Scientist: The target is CutA, the periplasmic divalent cation tolerance protein.

Target sequence: MSFIAVYVTHPSNEEAKKICDILLNKKLIACYNLFPVENAYWWNGNIENSSETVSILKTAKWNWGKLKNEIKVIHSYKIPCIMKIEVEANEEYESWINETII

Starting nanobody, numbered sequentially: QVQLVESGGGLVQAGGSLRLSCAASGRTDGINIMGWFRQAQGKEREFVATIVLILGTTYYTNSVKGRFTISRDDATNTVYLQMNSLKPEDTAIYYCAAGEKVFRPRYSNPKFYAYWGQGTQVTVSS

Here is the predicted structure of the unmutated complex.
Amino acid sequence: MSFIAVYVTHPSNEEAKKICDILLNKKLIACYNLFPVENAYWWNGNIENSSETVSILKTAKWNWGKLKNEIKVIHSYKIPCIMKIEVEANEEYESWINETII
Amino acid sequence: QVQLVESGGGLVQAGGSLRLSCAASGRTDGINIMGWFRQAQGKEREFVATIVLILGTTYYTNSVKGRFTISRDDATNTVYLQMNSLKPEDTAIYYCAAGEKVFRPRYSNPKFYAYWGQGTQVTVSS
Repeated sequence: MSFIAVYVTHPSNEEAKKICDILLNKKLIACYNLFPVENAYWWNGNIENSSETVSILKTAKWNWGKLKNEIKVIHSYKIPCIMKIEVEANEEYESWINETII
Repeated sequence: QVQLVESGGGLVQAGGSLRLSCAASGRTDGINIMGWFRQAQGKEREFVATIVLILGTTYYTNSVKGRFTISRDDATNTVYLQMNSLKPEDTAIYYCAAGEKVFRPRYSNPKFYAYWGQGTQVTVSS
């Protein structure tokens, strides 16, 4: 059974880890990965550059709505990037994800 | 509207400690960040520390890391700056500042803080 990976951007590793730990403790996600990124984006007619931390959150498809809403509440950005990506993986990993967050 | 009132400033010898307090009142339910800036005579206002209220994460300018600690009391809407190992270079007017959620905050940039206190003087003698 496939699952979703949820891509979220954060202003720092510390904020990302704090949010991810909250979500993990609530069993909204089975696991997470963090990595630093460089980014660029349009804002007020200009291209802005910065550094951010990305979290990849792995959870069941049915958890999307609850997960998205919780992230919006606790995230420090007014408009956070929260992207859902449907994922197929090796069968054992798919089973582990779906069984962990029942 | 949000009102910020600082207290705890004063005169202290180098190596000493002070604790600044900032009490927030008014419509505080939209505030996401609270922090401290300082301005030495003849210089630009500079970032000292901030705390993200919902997450509790903290940010510091490099010159105060390890010496200053920002914290909050949720029950009283009060933010503290514990200043240890004070140096004459820390002499400044210290301002409390607060801001709401913005698109992409840059916590060291004063423009992301909509509300400011009147300031409290900290003087560190050698």

The structures and binding effects here are computed estimates that only experiments could confirm.

In the first trial, would a binder carrying K101T, V102W and R106H beat the starting design?

Colleague: Probably not; it is predicted to fall far short. In the starting CDR3, K101 hydrogen-bonds to the backbone of target V73 and H75, V102 pairs backbone to backbone with target K78, and R106 forms a salt bridge with target E48. The variant has no reliable pose, so no single mutation can be blamed.

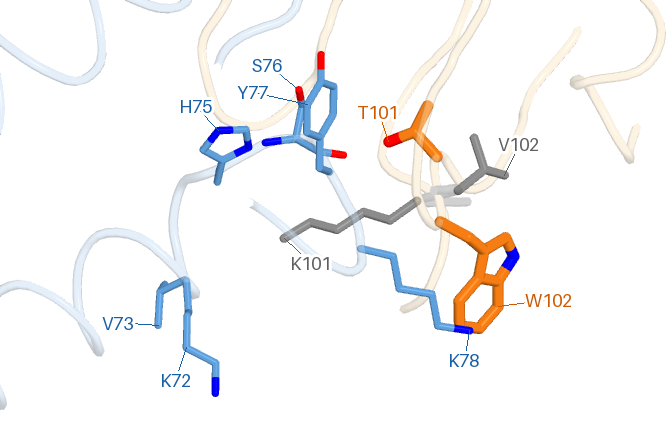
K101T and V102W laid onto the earlier pose near target K72 to K78, with old side chains gray, new ones orange and target residues blue. Throughout, dashed lines are the polar contacts of just the one model drawn; only those that persist from model to model count as bonds in the text.

Scientist: Say what F103L does to the interaction.

Colleague: Nothing notable; the predicted interaction holds. The CDR3 phenylalanine lies against target Y41, W43 and I79, while leucine reaches only I79. A smaller hydrophobic side chain seems adequate, but F103 stays.

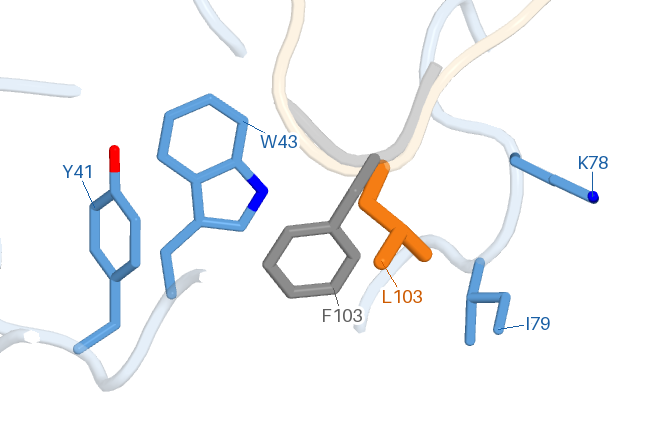
F103L with target Y41, W43, K78 and I79.

Scientist: Does P105R tend to improve or spoil binding?

Colleague: It is predicted to improve it, and becomes the running best. The CDR3 proline rests on target Y77. Arginine instead lies against target P11 and hydrogen-bonds to its backbone and to S51. Binder V102 also gains a backbone bond with target S76, so both longer reach and a resettled loop may contribute.

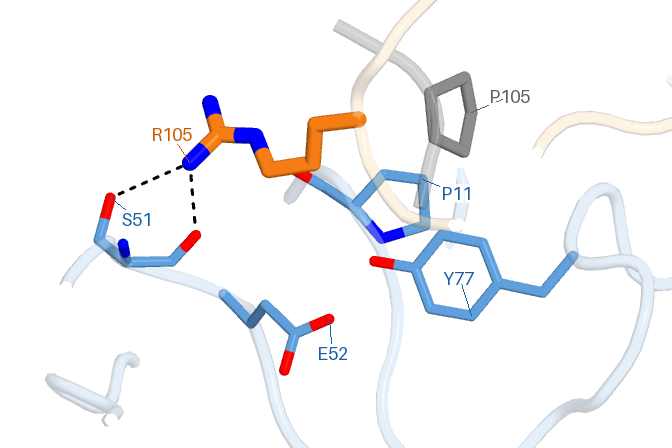
P105R with target P11, S51, E52 and Y77.

Scientist: What is the expected outcome of V102T with R104G?

Colleague: Probably diminished binding. Binder R104 lies against target Y41 and forms a salt bridge with E52, and glycine can do neither. Position 102 also loses its backbone bond to target S76. The lost charge pair is a plausible cause, though this trial cannot separate the mutations.

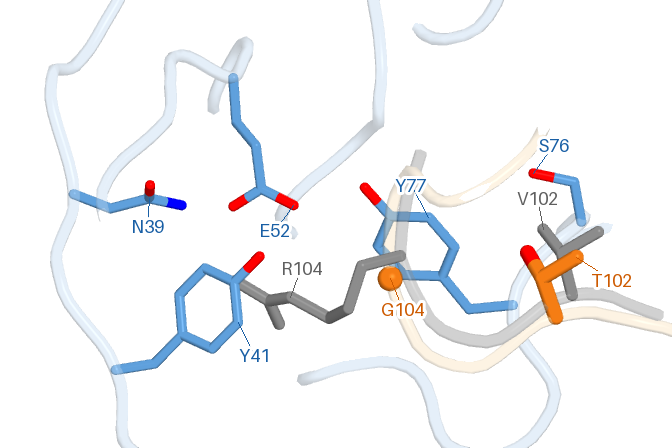
V102T and R104G with target Y41, E52, S76 and Y77.

Scientist: Identify the impact of N32A, K101P and V102T on binding strength.

Colleague: Predicted strength drops sharply, and no dependable pose emerges. N32, in CDR1, only grazes target S76, but binder K101 donates hydrogen bonds to the backbone of target K72, V73 and H75. Proline cannot do that and constrains the loop, which makes it my suspect, although it is not isolated.

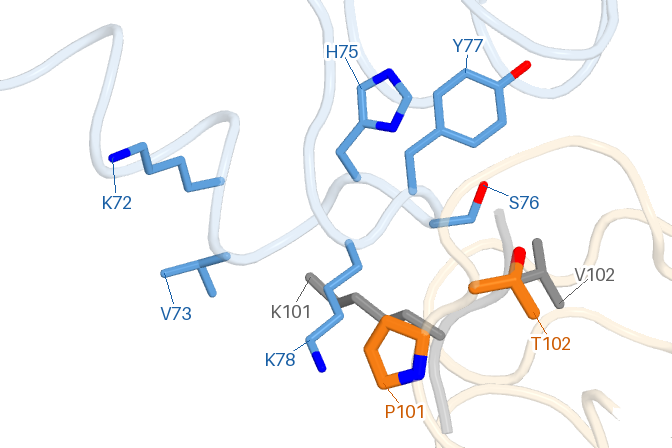
K101P and V102T with target K72 to K78.

Scientist: Would V102T alone beat the running best?

Colleague: Probably not; it is predicted to fall short. Threonine resembles valine in shape and keeps the backbone bonds with target S76 and K78, so the contacts don't explain the decline.

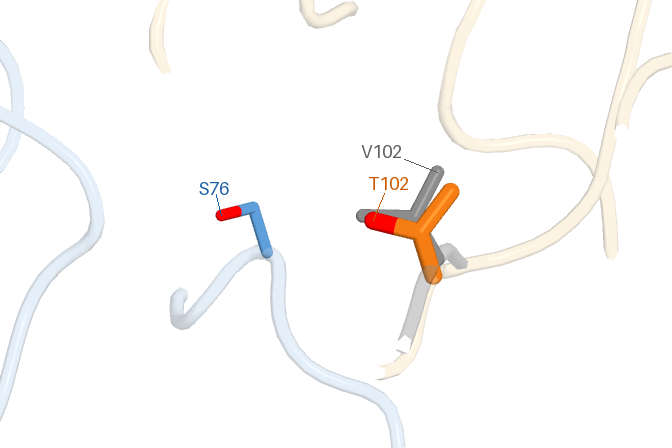
V102T with target S76.

Scientist: Say what L55R and G56V do together.

Colleague: They greatly loosen the modelled interaction, leaving no trustworthy pose. In CDR2, L55 nestles against E15 and I19 on a target helix, and its backbone bonds to target K18, which binder G56 just brushes. Arginine may be too long for that spot, or valine may strain the turn.

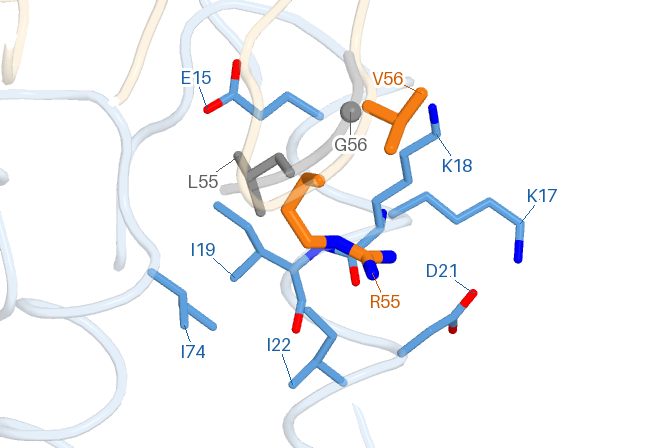
L55R and G56V with target E15, K18, I19, I22 and I74.

Scientist: Do T57V, V102T and F112E together improve or spoil binding?

Colleague: They are predicted to improve it, and all three enter the running best. In CDR2, V57 keeps threonine's contacts with target E14 and E15 and adds K18, perhaps because valine suits the hydrocarbon stems of those side chains. T102 retains its backbone bonds. In CDR3, F112 skims target W43, while E112 has no lasting contact. Since V102T alone fares worse, the gain probably involves one or both of the others.

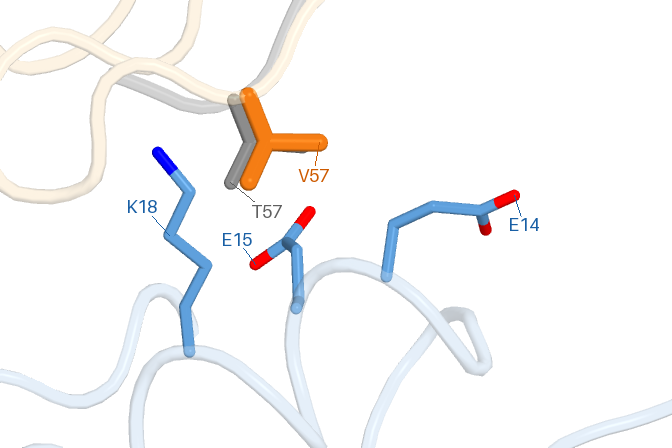
T57V with target E14, E15 and K18.

Scientist: What is the expected outcome of T102G with R105Y?

Colleague: Probably weaker binding. Glycine keeps the backbone bond with target K78 but loses the one with S76. Tyrosine gives up arginine's hydrogen bond to target P11 and hardly reaches P11 or Y77. Binder R104 also loses its salt bridge with target E52, suggesting a disturbance along the loop.

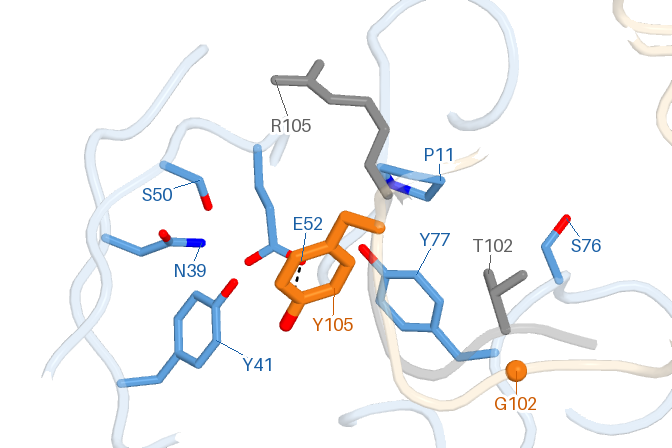
R105Y and T102G with target P11, Y41, E52, S76 and Y77.

Scientist: How do G56N and R105L affect binding strength?

Colleague: Predicted strength is about the same, so neither is kept. Asparagine, like glycine, only grazes target K18. Leucine loses the hydrogen bond to target P11 but sits against both P11 and Y77, while binder N32 gains a bond to the backbone of target S76. These contacts may compensate.

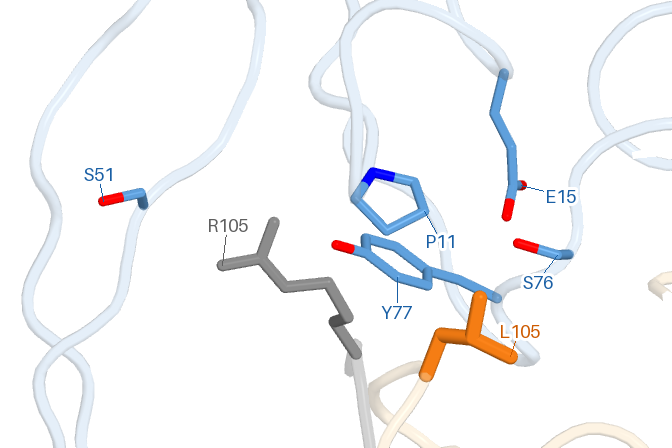
R105L with target P11, S51, S76 and Y77.

Scientist: Would a variant with G56F and Y59K beat the running best?

Colleague: Probably not; the prediction is worse. In CDR2, Y59 both lies against and hydrogen-bonds to target S12 and E15. Lysine keeps only the bond to S12, and phenylalanine at 56 makes little contact with target K18. Losing the tyrosine's ring and hydroxyl may matter, but neither mutation is seen alone.

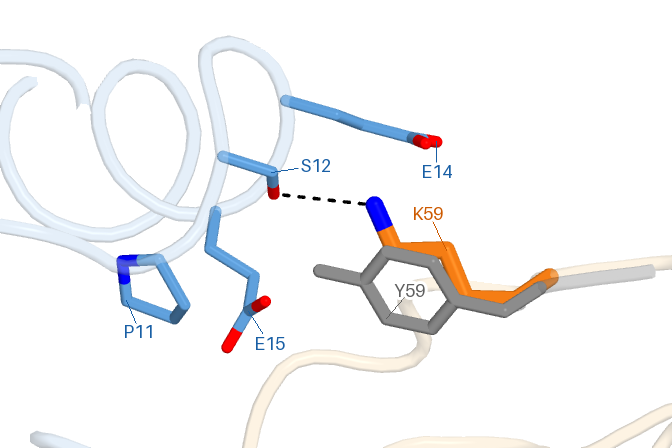
Y59K with target P11, S12, E14 and E15.

Scientist: Say what N32L does to the interaction.

Colleague: It loosens it in the model. Leucine makes fuller contact with target S76 than asparagine does, but binder L55 loses its backbone bond to target K18, and binder R105 its bond to target P11. Added contact in CDR1 may come at the expense of the other loops.

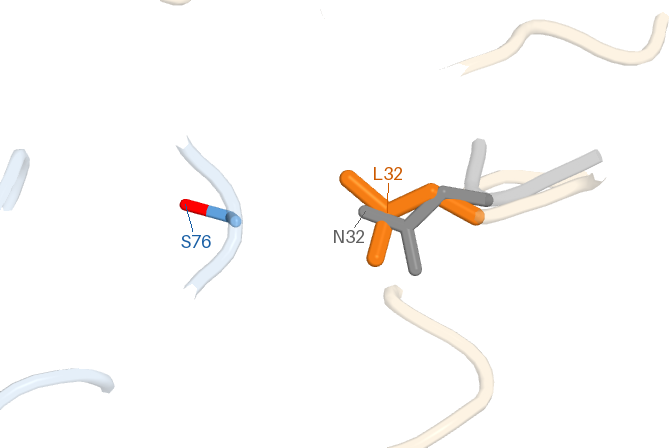
N32L with target S76.

Scientist: Does Y107M tend to improve or spoil binding?

Colleague: It is predicted to do neither, so Y107 stays. This CDR3 tyrosine hydrogen-bonds to target E15 and S76, whereas methionine rests on target P11. Those bonds appear replaceable.

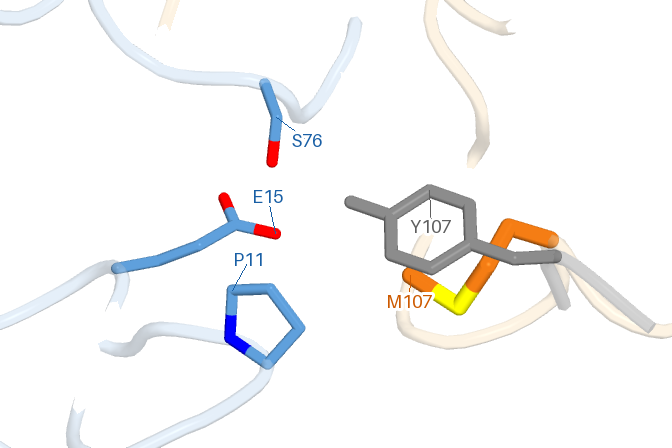
Y107M with target P11, E15 and S76.

Scientist: What is the expected outcome of L55Y?

Colleague: Probably much weaker binding. Tyrosine lies against target K18 and I19 and bonds to the backbone of I74, but leucine's contact with E15 and backbone bond to K18 disappear. Binder F103 and R106 also lose touch with target Y41. The larger ring may shift the whole binder, which would fit the earlier L55R variant too.

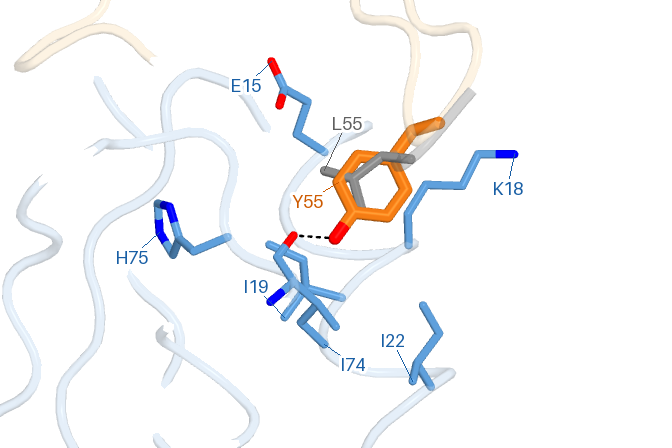
L55Y with target E15, K18, I19 and I74.

Scientist: Identify the impact of T102N and R105W.

Colleague: Predicted binding strength decreases. Asparagine loses the backbone bond with target S76. Tryptophan covers target P11 and Y77 without arginine's hydrogen bond, and the salt bridge from binder R104 to target E52 breaks again. A bulky ring at 105 may displace its neighbor, though both aromatic variants also change position 102.

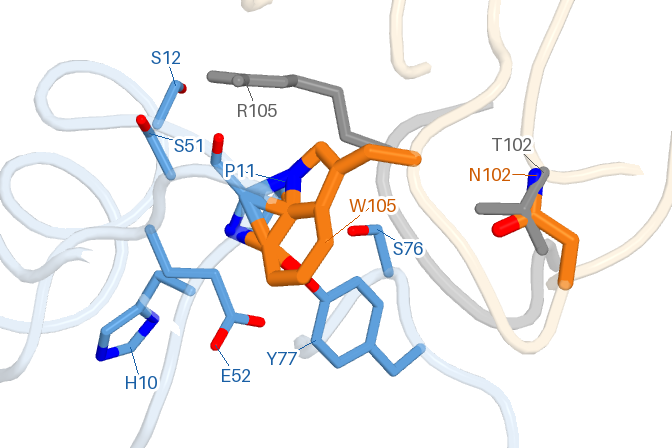
R105W and T102N with target P11, E52, S76 and Y77.

Scientist: Would a variant with N109D and K111S beat the running best?

Colleague: Most likely, yes; it is predicted to bind better, and both mutations are carried forward. Neither CDR3 position has a persistent target contact before or after, and binder Y107 loses its bonds to target E15 and S76, so the contacts don't account for the gain. The added negative charge or a change in loop shape might.

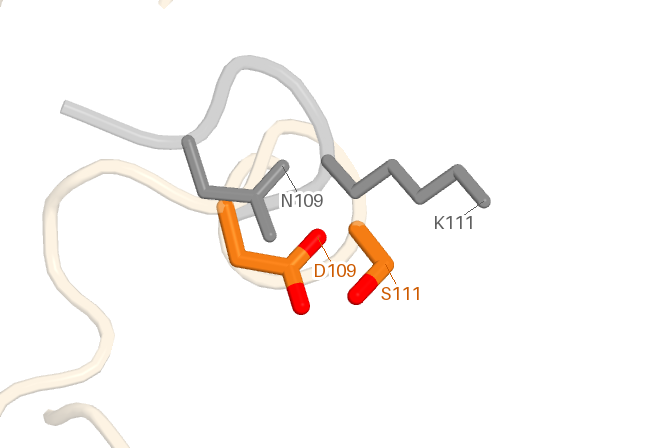
N109D and K111S, with no target residue close enough to draw.

Scientist: Say what R104G does by itself.

Colleague: It loosens the predicted interaction. The salt bridge with target E52 and the contact with Y41 vanish, leaving glycine just brushing Y77. Binder R105 also lets go of target S51, although binder Y107 regains its bonds. With the mutation isolated, the case for arginine at 104 is firmer.

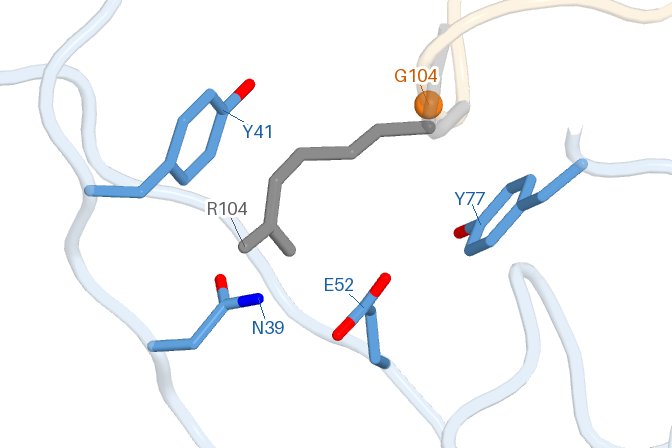
R104G with target N39, Y41, E52 and Y77.

Scientist: Which design is best overall?

Colleague: The one carrying T57V, V102T, P105R, N109D, K111S and F112E. It is predicted to bind far better than the start, with a confidently modelled interface.

Final sequence: QVQLVESGGGLVQAGGSLRLSCAASGRTDGINIMGWFRQAQGKEREFVATIVLILGVTYYTNSVKGRFTISRDDATNTVYLQMNSLKPEDTAIYYCAAGEKTFRRRYSDPSEYAYWGQGTQVTVSS

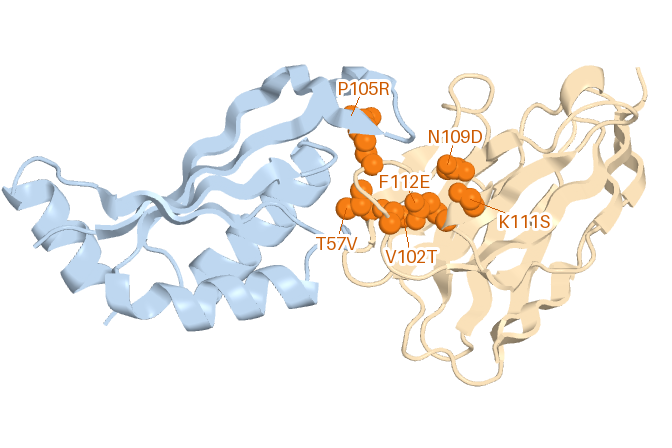
The final complex, with the target pale blue, the binder pale orange and side chains that differ from the start as orange spheres.

Scientist: What does this target want from a binder?

Colleague: In CDR2, the predictions favor compact hydrophobic side chains against the target's helices: I54 on target I74, L55 on E15, K18 and I19, and V57 on E14, E15 and K18. Binder Y59 adds a ring and hydroxyl at target S12 and E15.

In CDR3, they favor K101 bonding to the target backbone at K72, V73 and H75, a backbone at 102 that pairs with target S76 and K78, and a hydrophobic residue at 103, where phenylalanine covers target Y41 and W43. Binder R104 and R106 supply positive charges for target E52 and E48, with the clearest evidence for R104. Binder R105 reaches target P11 and S51, though leucine seems tolerated there, as does methionine at 107.

The predictions argue against tyrosine at binder position 55, glycine at 104 and leucine at 32. Less certainly, because other mutations accompany them, they also disfavor arginine at 55, replacing K101 or Y59, and aromatic rings at 105.